A tryptophan on a loop offered a broad aromatic surface at one end of the binding site on this target, an RNase H type-1 domain-containing protein from Cuscuta epithymum. The rest of the site was largely helical, mixing leucines with charged residues, many of them acidic.

Target sequence: MQKAWGFVNGWRSAQSKESRPEQGAIGTVQRWRRPQEGWLKANVDAAVGSQGRGLGWVLRDAAGSFVAAGVQSWNGDCSPLEAELLGIREVLSWLKEQAWDNVEIESDSSLAVSEIQGGTSWSSGGLLAEDIREISSGFNNLSFSFIRRSANRVAHMLAKAACSMSDSQFWVNSPPSCIMKALSFDLINDN

Starting minibinder, 63 residues: NIDILEWILYQHFKRFLYFAKKYKENGDGEGKVKFRSKFDFDRKSFIKFLKKFLKFKEKQEEK

Folding the sequences together gives this model.
């Protein structure tokens, strides 16, 4: 009973907060920030390739340490909104399989975050968002937030790499080499 | 090219089949209990998405 209400309340709290409390100065660049203690943070992105979309995500703990990452390609027709929603769905499915909880999901698509927060819609994006909300009911603590691309660089690099792949791939404990510098940059520049 | 909603439906179907097989293969003991709740959850999720998918496709065909 409280799972769905806990998710909705936590989601609404994340939505009502300013996306960056210190954002108000001209020229301020949003940077990736570590999740709170006891939480994981998943960054998700989708990128356009010549044949379709690449989906990428990275999971990091409260120390800012790499936990896991995944990539997969999508060769079918889809809008940017649909691709981002699909990426969010895939990382949630993966987290559920690992029995991970207390997760912040960050996306640089404000439309995708909005769609997940919204009511029932009979568009394809609406059906994806509804499926995401259904998967989310299996978590005790889960939140969705919009962040700028500058705070989502690792996920973006993974998504671009995925555009040229024919299958999905996952990394646990040891990151793919292509994101090592970006992981270090995010950790050093954490606020 | 594959429609994104059809692909999502296929993902639900694959998970349903996988856990149905695991449930059947663990016909007694602790394994069967563990897979029962996963099978029930994935079956319900599959049915929910299937119903919405069918309604969506019906509306598209009506134009």
């Amino acid at each position: 009973m409280q799972k769905a209400w806990g998710f909705v309340n936590g989601w609404r709290s994340a939505q009502s907060k300013e996306s960056r409390p210190e954002q108000g100065a001209i020229g301020t660049v949003q940077r990736w920030r570590r999740p709170q203690e006891g939480w994981l943070k998943a960054n998700v992105d989708a990128a356009v390739g010549s044949q379709g979309r690449g989906l990428g995500w990275v999971l990091r703990d409260a120390a800012g340490s790499f936990v896991a990452a995944g990539v997969q390609s999508w060769n079918g027709d889809c809008s940017p909104l649909e691709a981002e929603l699909l990426g969010i769905r895939e990382v949630l499915s993966w987290l559920k399989e690992q029995a991970w909880d207390n997760v912040e999901i960050e996306s640089d698509s404000s439309l995708a975050v909005s769609e997940i927060q919204g009511g029932t819609s009979w568009s394809s994006g609406g059906l994806l968002a509804e499926d995401i909300r259904e998967i989310s009911s299996g978590f005790n603590n889960l939140s969705f937030s919009f962040i700028r691309r500058s705070a989502n660089r690792v996920a973006h690099m993974l998504a671009k790499a995925a555009c040229s792949m024919s299958d999905s791939q996952f990394w646990v404990n040891s990151p793919p080499s292509c994101i090592m510098k970006a992981l270090s940059f995010d950790l050093i520049n954490d606020n | 090219n594959i429609d994104i909603l059809e692909w999502i439906l296929y993902q639900h179907f694959k998970r349903f089949l996988y856990f149905a097989k695991k449930y059947k293969e663990n016909g007694d003991g602790e394994g069967k209990v563990k897979f029962r709740s996963k099978f029930d959850f994935d079956r319900k999720s599959f049915i929910k998405f299937l119903k919405k998918f069918l309604k969506f496709k019906e509306k598209q065909e009506e134009k």

Every structure and every effect on binding described here was computed, with nothing measured at the bench.

In the starting model, the binder's first helix laid I4, L5, W7 and I8 across a surface that included target W74, L86, L127 and L128. Its second helix ran past target K96, E134 and E130 to the loop tryptophan, W122.

## Mutant 1: Q11R

Q11R left predicted affinity about the same, so the starting design was retained. In the first helix, Q11 had only grazed target R89. Arginine formed a salt bridge with target E90 but also brought its positive charge near R89, and the attraction and repulsion may have cancelled.

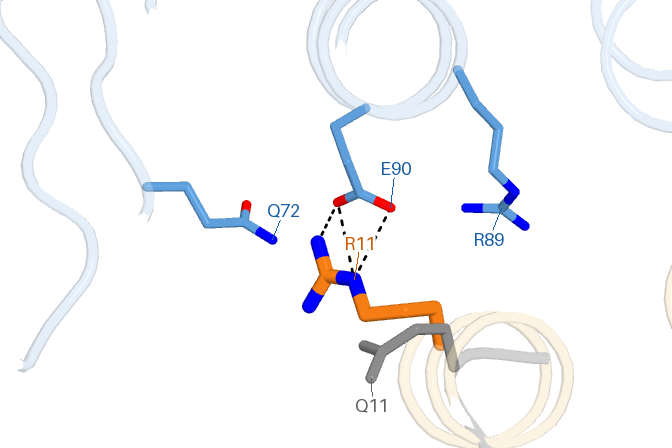
Q11R beside target Q72, R89 and E90, with the old side chain in gray, the new one in orange and target residues in blue. The close-ups each come from a single predicted structure, whose polar contacts are dashed; some don't hold up in repeat predictions, and the text doesn't count them.

## Mutant 2: L5V

Predicted affinity fell with L5V, which was discarded. Binder L5 had rested against target S124, L127 and L128. The mutant could not be placed reliably, but valine is shorter and less suited to a helix, so it plausibly filled this patch less well.

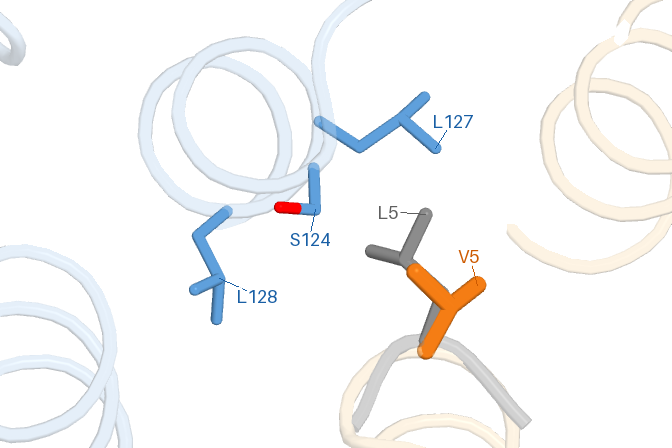
L5V with target S124, L127 and L128.

## Mutant 3: L5E

L5E caused a large decrease in predicted affinity and was also dropped. Again, no dependable binding geometry emerged. Glutamate would put a charge against target L127 and L128, whose hydrocarbon side chains probably could not compensate it for leaving water.

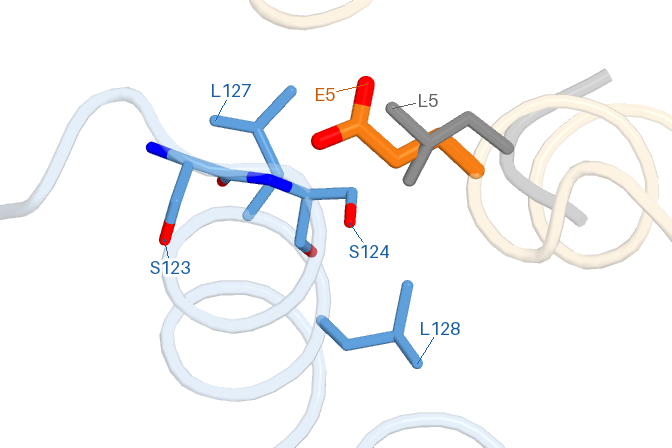
L5E laid onto the earlier design's pose, near target S123, S124, L127 and L128.

## Mutant 4: W7Y

With W7Y, predicted affinity rose, giving a new best design so far. Binder W7 had lain against target W74, L86 and E90. Tyrosine stayed against W74 and L86 while hydrogen bonding to Q72 and E90, suggesting that a ring with a polar tip suited this mixed surface. Elsewhere, binder I4 reached target L128 and binder S45 bonded to target E134, while binder N1 lost its bond to target D77.

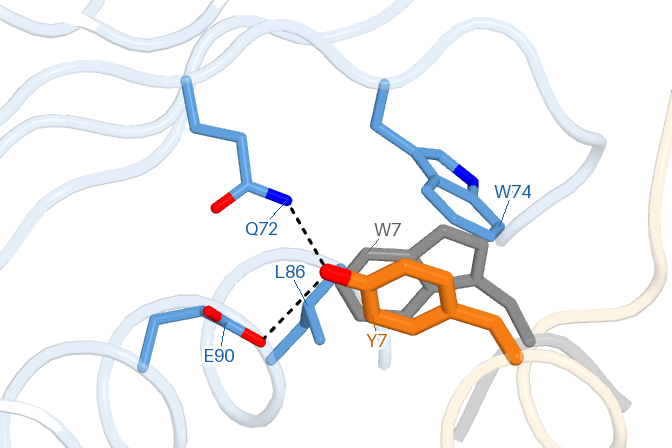
W7Y among target Q72, W74, L86 and E90.

## Mutant 5: K52R

K52R increased predicted affinity and was carried forward. In the second helix, K52 already formed a salt bridge with target E130. Arginine preserved it and also touched target L127, so its longer reach may have helped. Binder K59 now met target W122, and the bond from binder N1 to target D77 returned.

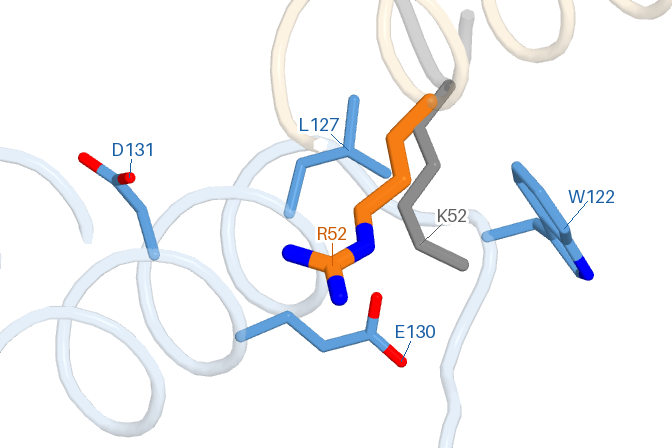
K52R with target W122, L127, E130 and D131.

## Mutant 6: K59L

Predicted affinity rose with K59L, and the mutation was kept. Both side chains, near the end of the second helix, leaned on target W122, but leucine probably made a better nonpolar partner for the indole ring. Binder R52 also reached W122, and target L128 exchanged its contact with binder L5 for one with I8.

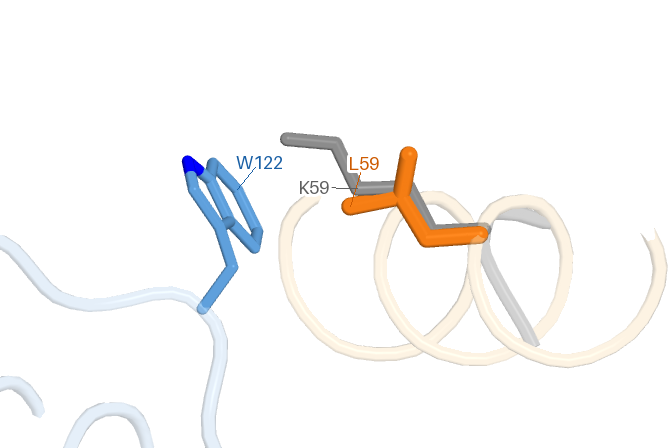
K59L beside target W122.

## Mutant 7: R15Q+D42A+F56Q

R15Q+D42A+F56Q made predicted affinity fall steeply, and none of the three was kept. Binder R15's salt bridge with target E97 became a hydrogen bond, although its charge no longer crowded target K96. D42A removed a salt bridge with K96. Binder Q56 still touched target W122 and L127 but lost the phenylalanine's contacts with S123 and S124. This mutant could not show which loss mattered most.

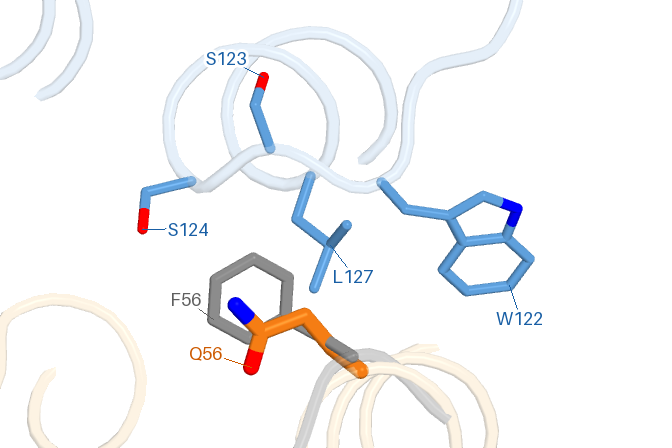
F56Q with target W122, S123, S124 and L127.

## Mutant 8: H12Y

H12Y decreased predicted affinity, so histidine stayed. From the first helix, H12 had hydrogen bonded to both target R89 and D131, whereas tyrosine held only D131. Histidine's compact ring can donate and accept at separate nitrogens, which may have fitted the spacing of this oppositely charged pair.

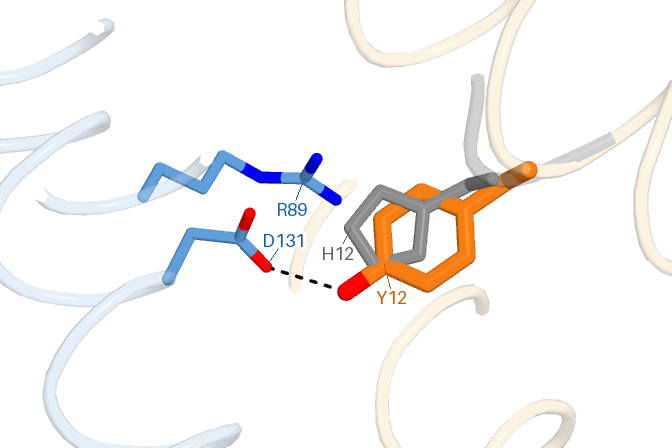
H12Y beside target R89 and D131.

## Mutant 9: N1M+I8V+S45T

Predicted affinity increased with N1M+I8V+S45T, which became the best design so far. At the binder's N-terminus, methionine gave up the hydrogen bond to target D77 and merely brushed N75 and G76. Binder V8 kept target R89 but released L128, and binder T45 rested on target E134 in place of a hydrogen bond. Meanwhile, binder L5 regained L128 and binder F41 reached target I135. Better packing may have outweighed the lost bonds, though no single mutation could be credited.

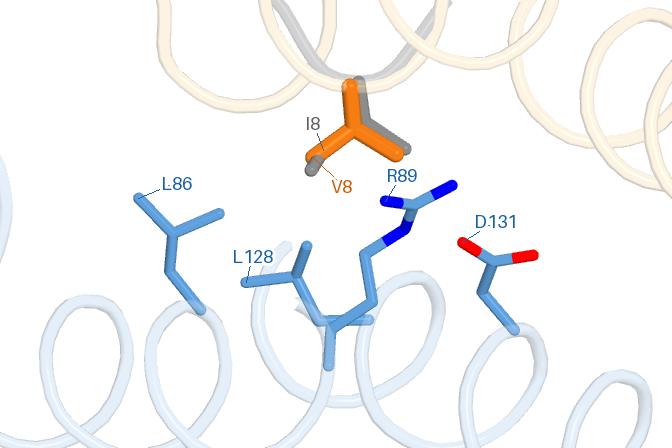
I8V among target L86, R89, L128 and D131.

## Mutant 10: F56Y

After F56Y, predicted affinity was essentially unchanged, and phenylalanine was retained. Either ring lay against target W122, S123, S124 and L127, and the added hydroxyl apparently found nothing useful to do.

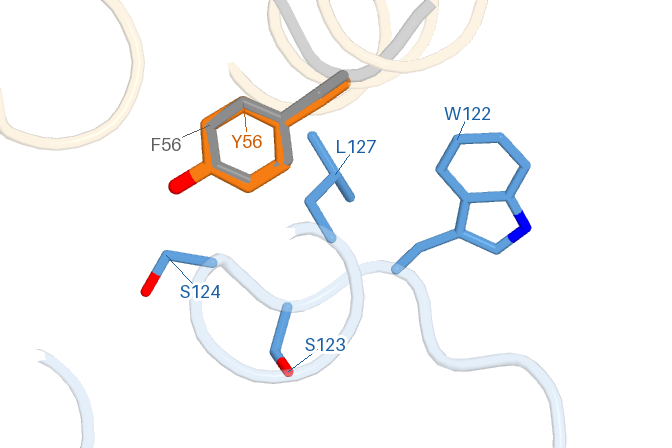
F56Y with target W122, S123, S124 and L127.

## Mutant 11: D42K

D42K brought a rise in predicted affinity and joined the best design so far. By this stage, D42 in the second helix had no lasting contact with the target. Lysine formed a salt bridge with target E97 and a hydrogen bond to S93, so its length and reversed charge both seemed useful. Binder F19 and K38 also engaged E97, the latter through its backbone, while binder R52 left target W122.

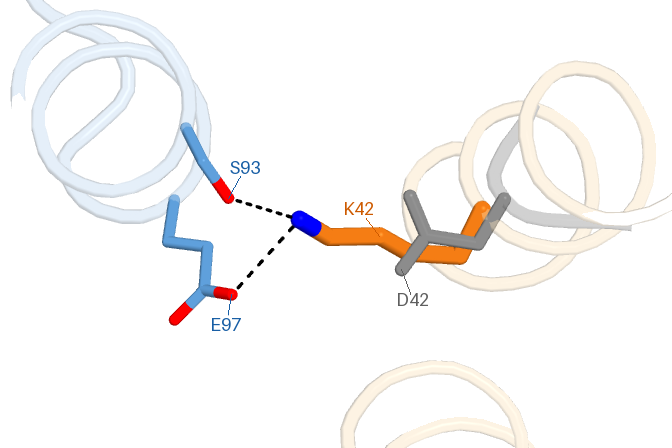
D42K beside target S93 and E97.

## Mutant 12: L5D

Predicted affinity fell sharply with L5D, which was rejected. The mutant had no trustworthy placement on the target. As with glutamate, the likely cost was trading leucine's fit against target S124, L127 and L128 for a charge on a largely nonpolar patch.

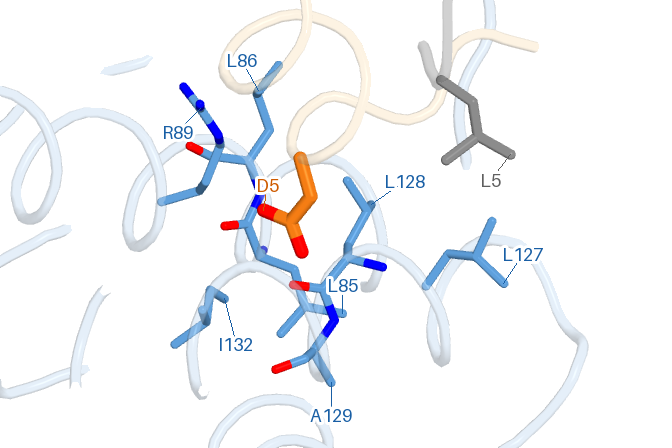
L5D laid onto the earlier design's pose, with target residues including L86, R89, L127 and L128.

## Mutant 13: Q60K

Q60K made no appreciable difference to predicted affinity and was not adopted. Neither side chain at this position late in the second helix held a contact with the target, consistent with the neutral result.

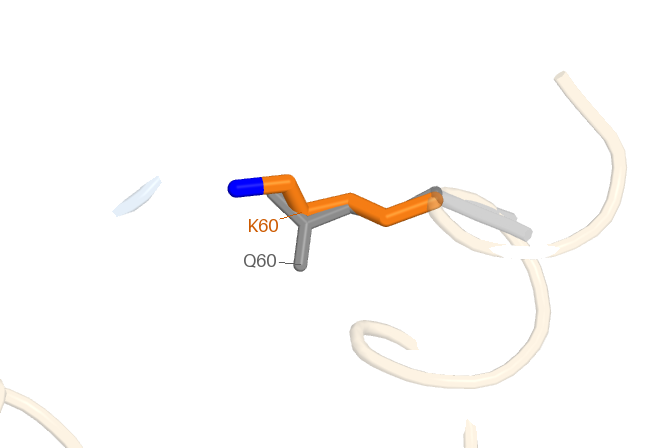
Q60K, with no target residue close enough to draw.

## Mutant 14: F16I

F16I greatly decreased predicted affinity and was discarded. Neither residue made a stable contact with the target, so the interface did not explain the loss. This first-helix phenylalanine may have supported the binder's own fold.

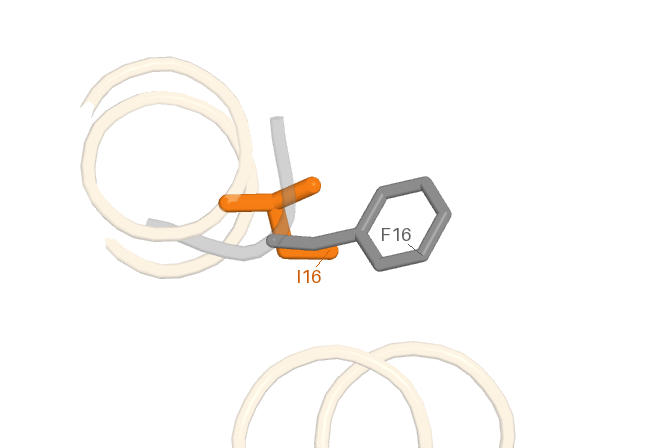
F16I, with no target residue near enough to show.

## Mutant 15: Q11R

Tried on the newer background, Q11R again left predicted affinity about level and was not kept. Glutamine had only skimmed target R89 and E90. Arginine paired with E90 while sitting close to R89, presumably the same trade as before.

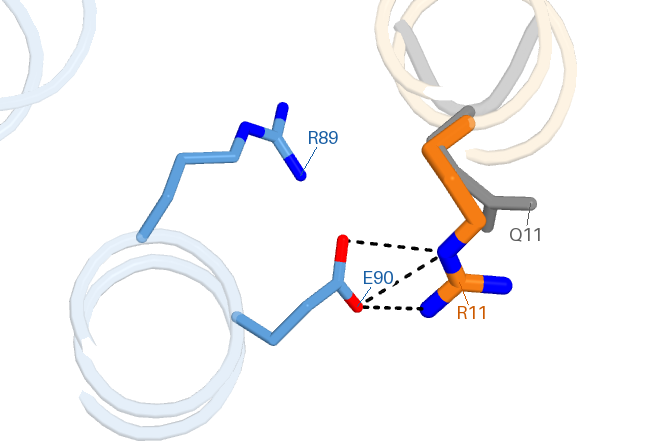
Q11R beside target R89 and E90.

## Mutant 16: F56A

A large fall in predicted affinity followed F56A, so F56 stayed. Alanine still touched target L127 but lost W122 and S123. Together with the tolerated tyrosine, this suggested that the position needed a large ring, and that F56Q had contributed to the decrease in mutant 7.

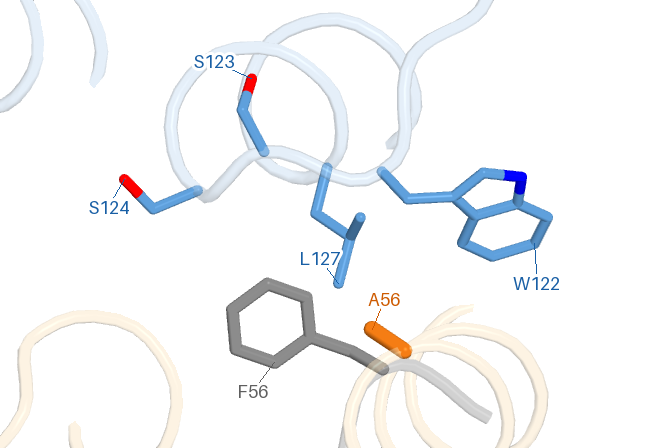
F56A with target W122, S123, S124 and L127.

## Mutant 17: Q11R+H12Y+R36K

With Q11R+H12Y+R36K, predicted affinity decreased severely, and the best design so far stood. The new contacts were unknown because the complex could not be modelled with confidence. Beforehand, binder Q11 had grazed target R89 and E90, H12 had bridged target R89 and D131, and R36 had no firm partner on the target. H12Y was a suspect, having hurt alone, but that smaller loss did not account for the whole effect.

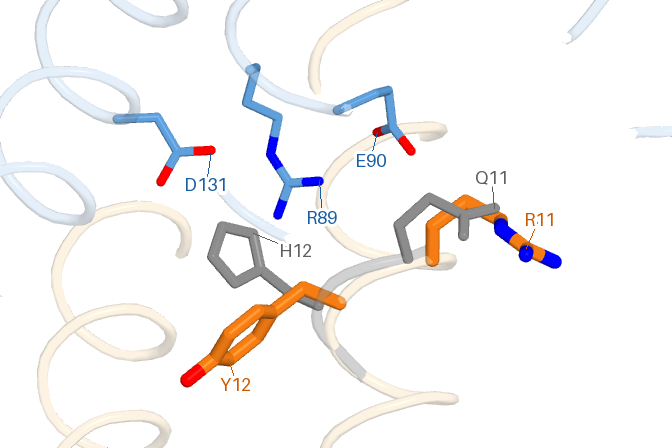
H12Y and Q11R laid onto the earlier design's pose, near target R89, E90 and D131.

## The final design and its lessons

The overall best was mutant 11, carrying N1M+W7Y+I8V+D42K+S45T+K52R+K59L. Its predicted affinity was far above that of the start, and its interface was modelled with confidence.

Final sequence: MIDILEYVLYQHFKRFLYFAKKYKENGDGEGKVKFRSKFDFKRKTFIKFLKRFLKFKELQEEK

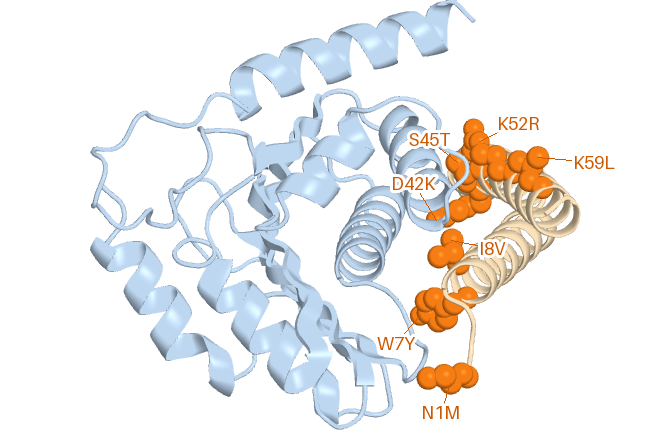
The final complex, with the target in pale blue, the binder in pale orange and side chains that differ from the start as orange spheres.

On the binder's first helix, the predictions favored nonpolar side chains over the target's hydrophobic surface: I4 against W74 and L86, and especially L5 against L127 and L128. Nearby, they preferred rings able to hydrogen bond, with tyrosine at position 7 reaching target Q72 and histidine at 12 linking target R89 and D131.

On the second helix, they favored long, positive side chains facing the target's glutamates: lysine at 42 for E97, and arginine at 52 for E130 and E134. Target W122 was best served by an aromatic ring at binder position 56 and leucine at 59.

Extra positive charge at binder positions 11 or 60 brought no predicted gain. The changes to avoid, by these predictions, were a shorter or acidic residue at 5, tyrosine at 12, loss of the ring at 56, and isoleucine in place of F16, even though that residue had no steady hold on the target.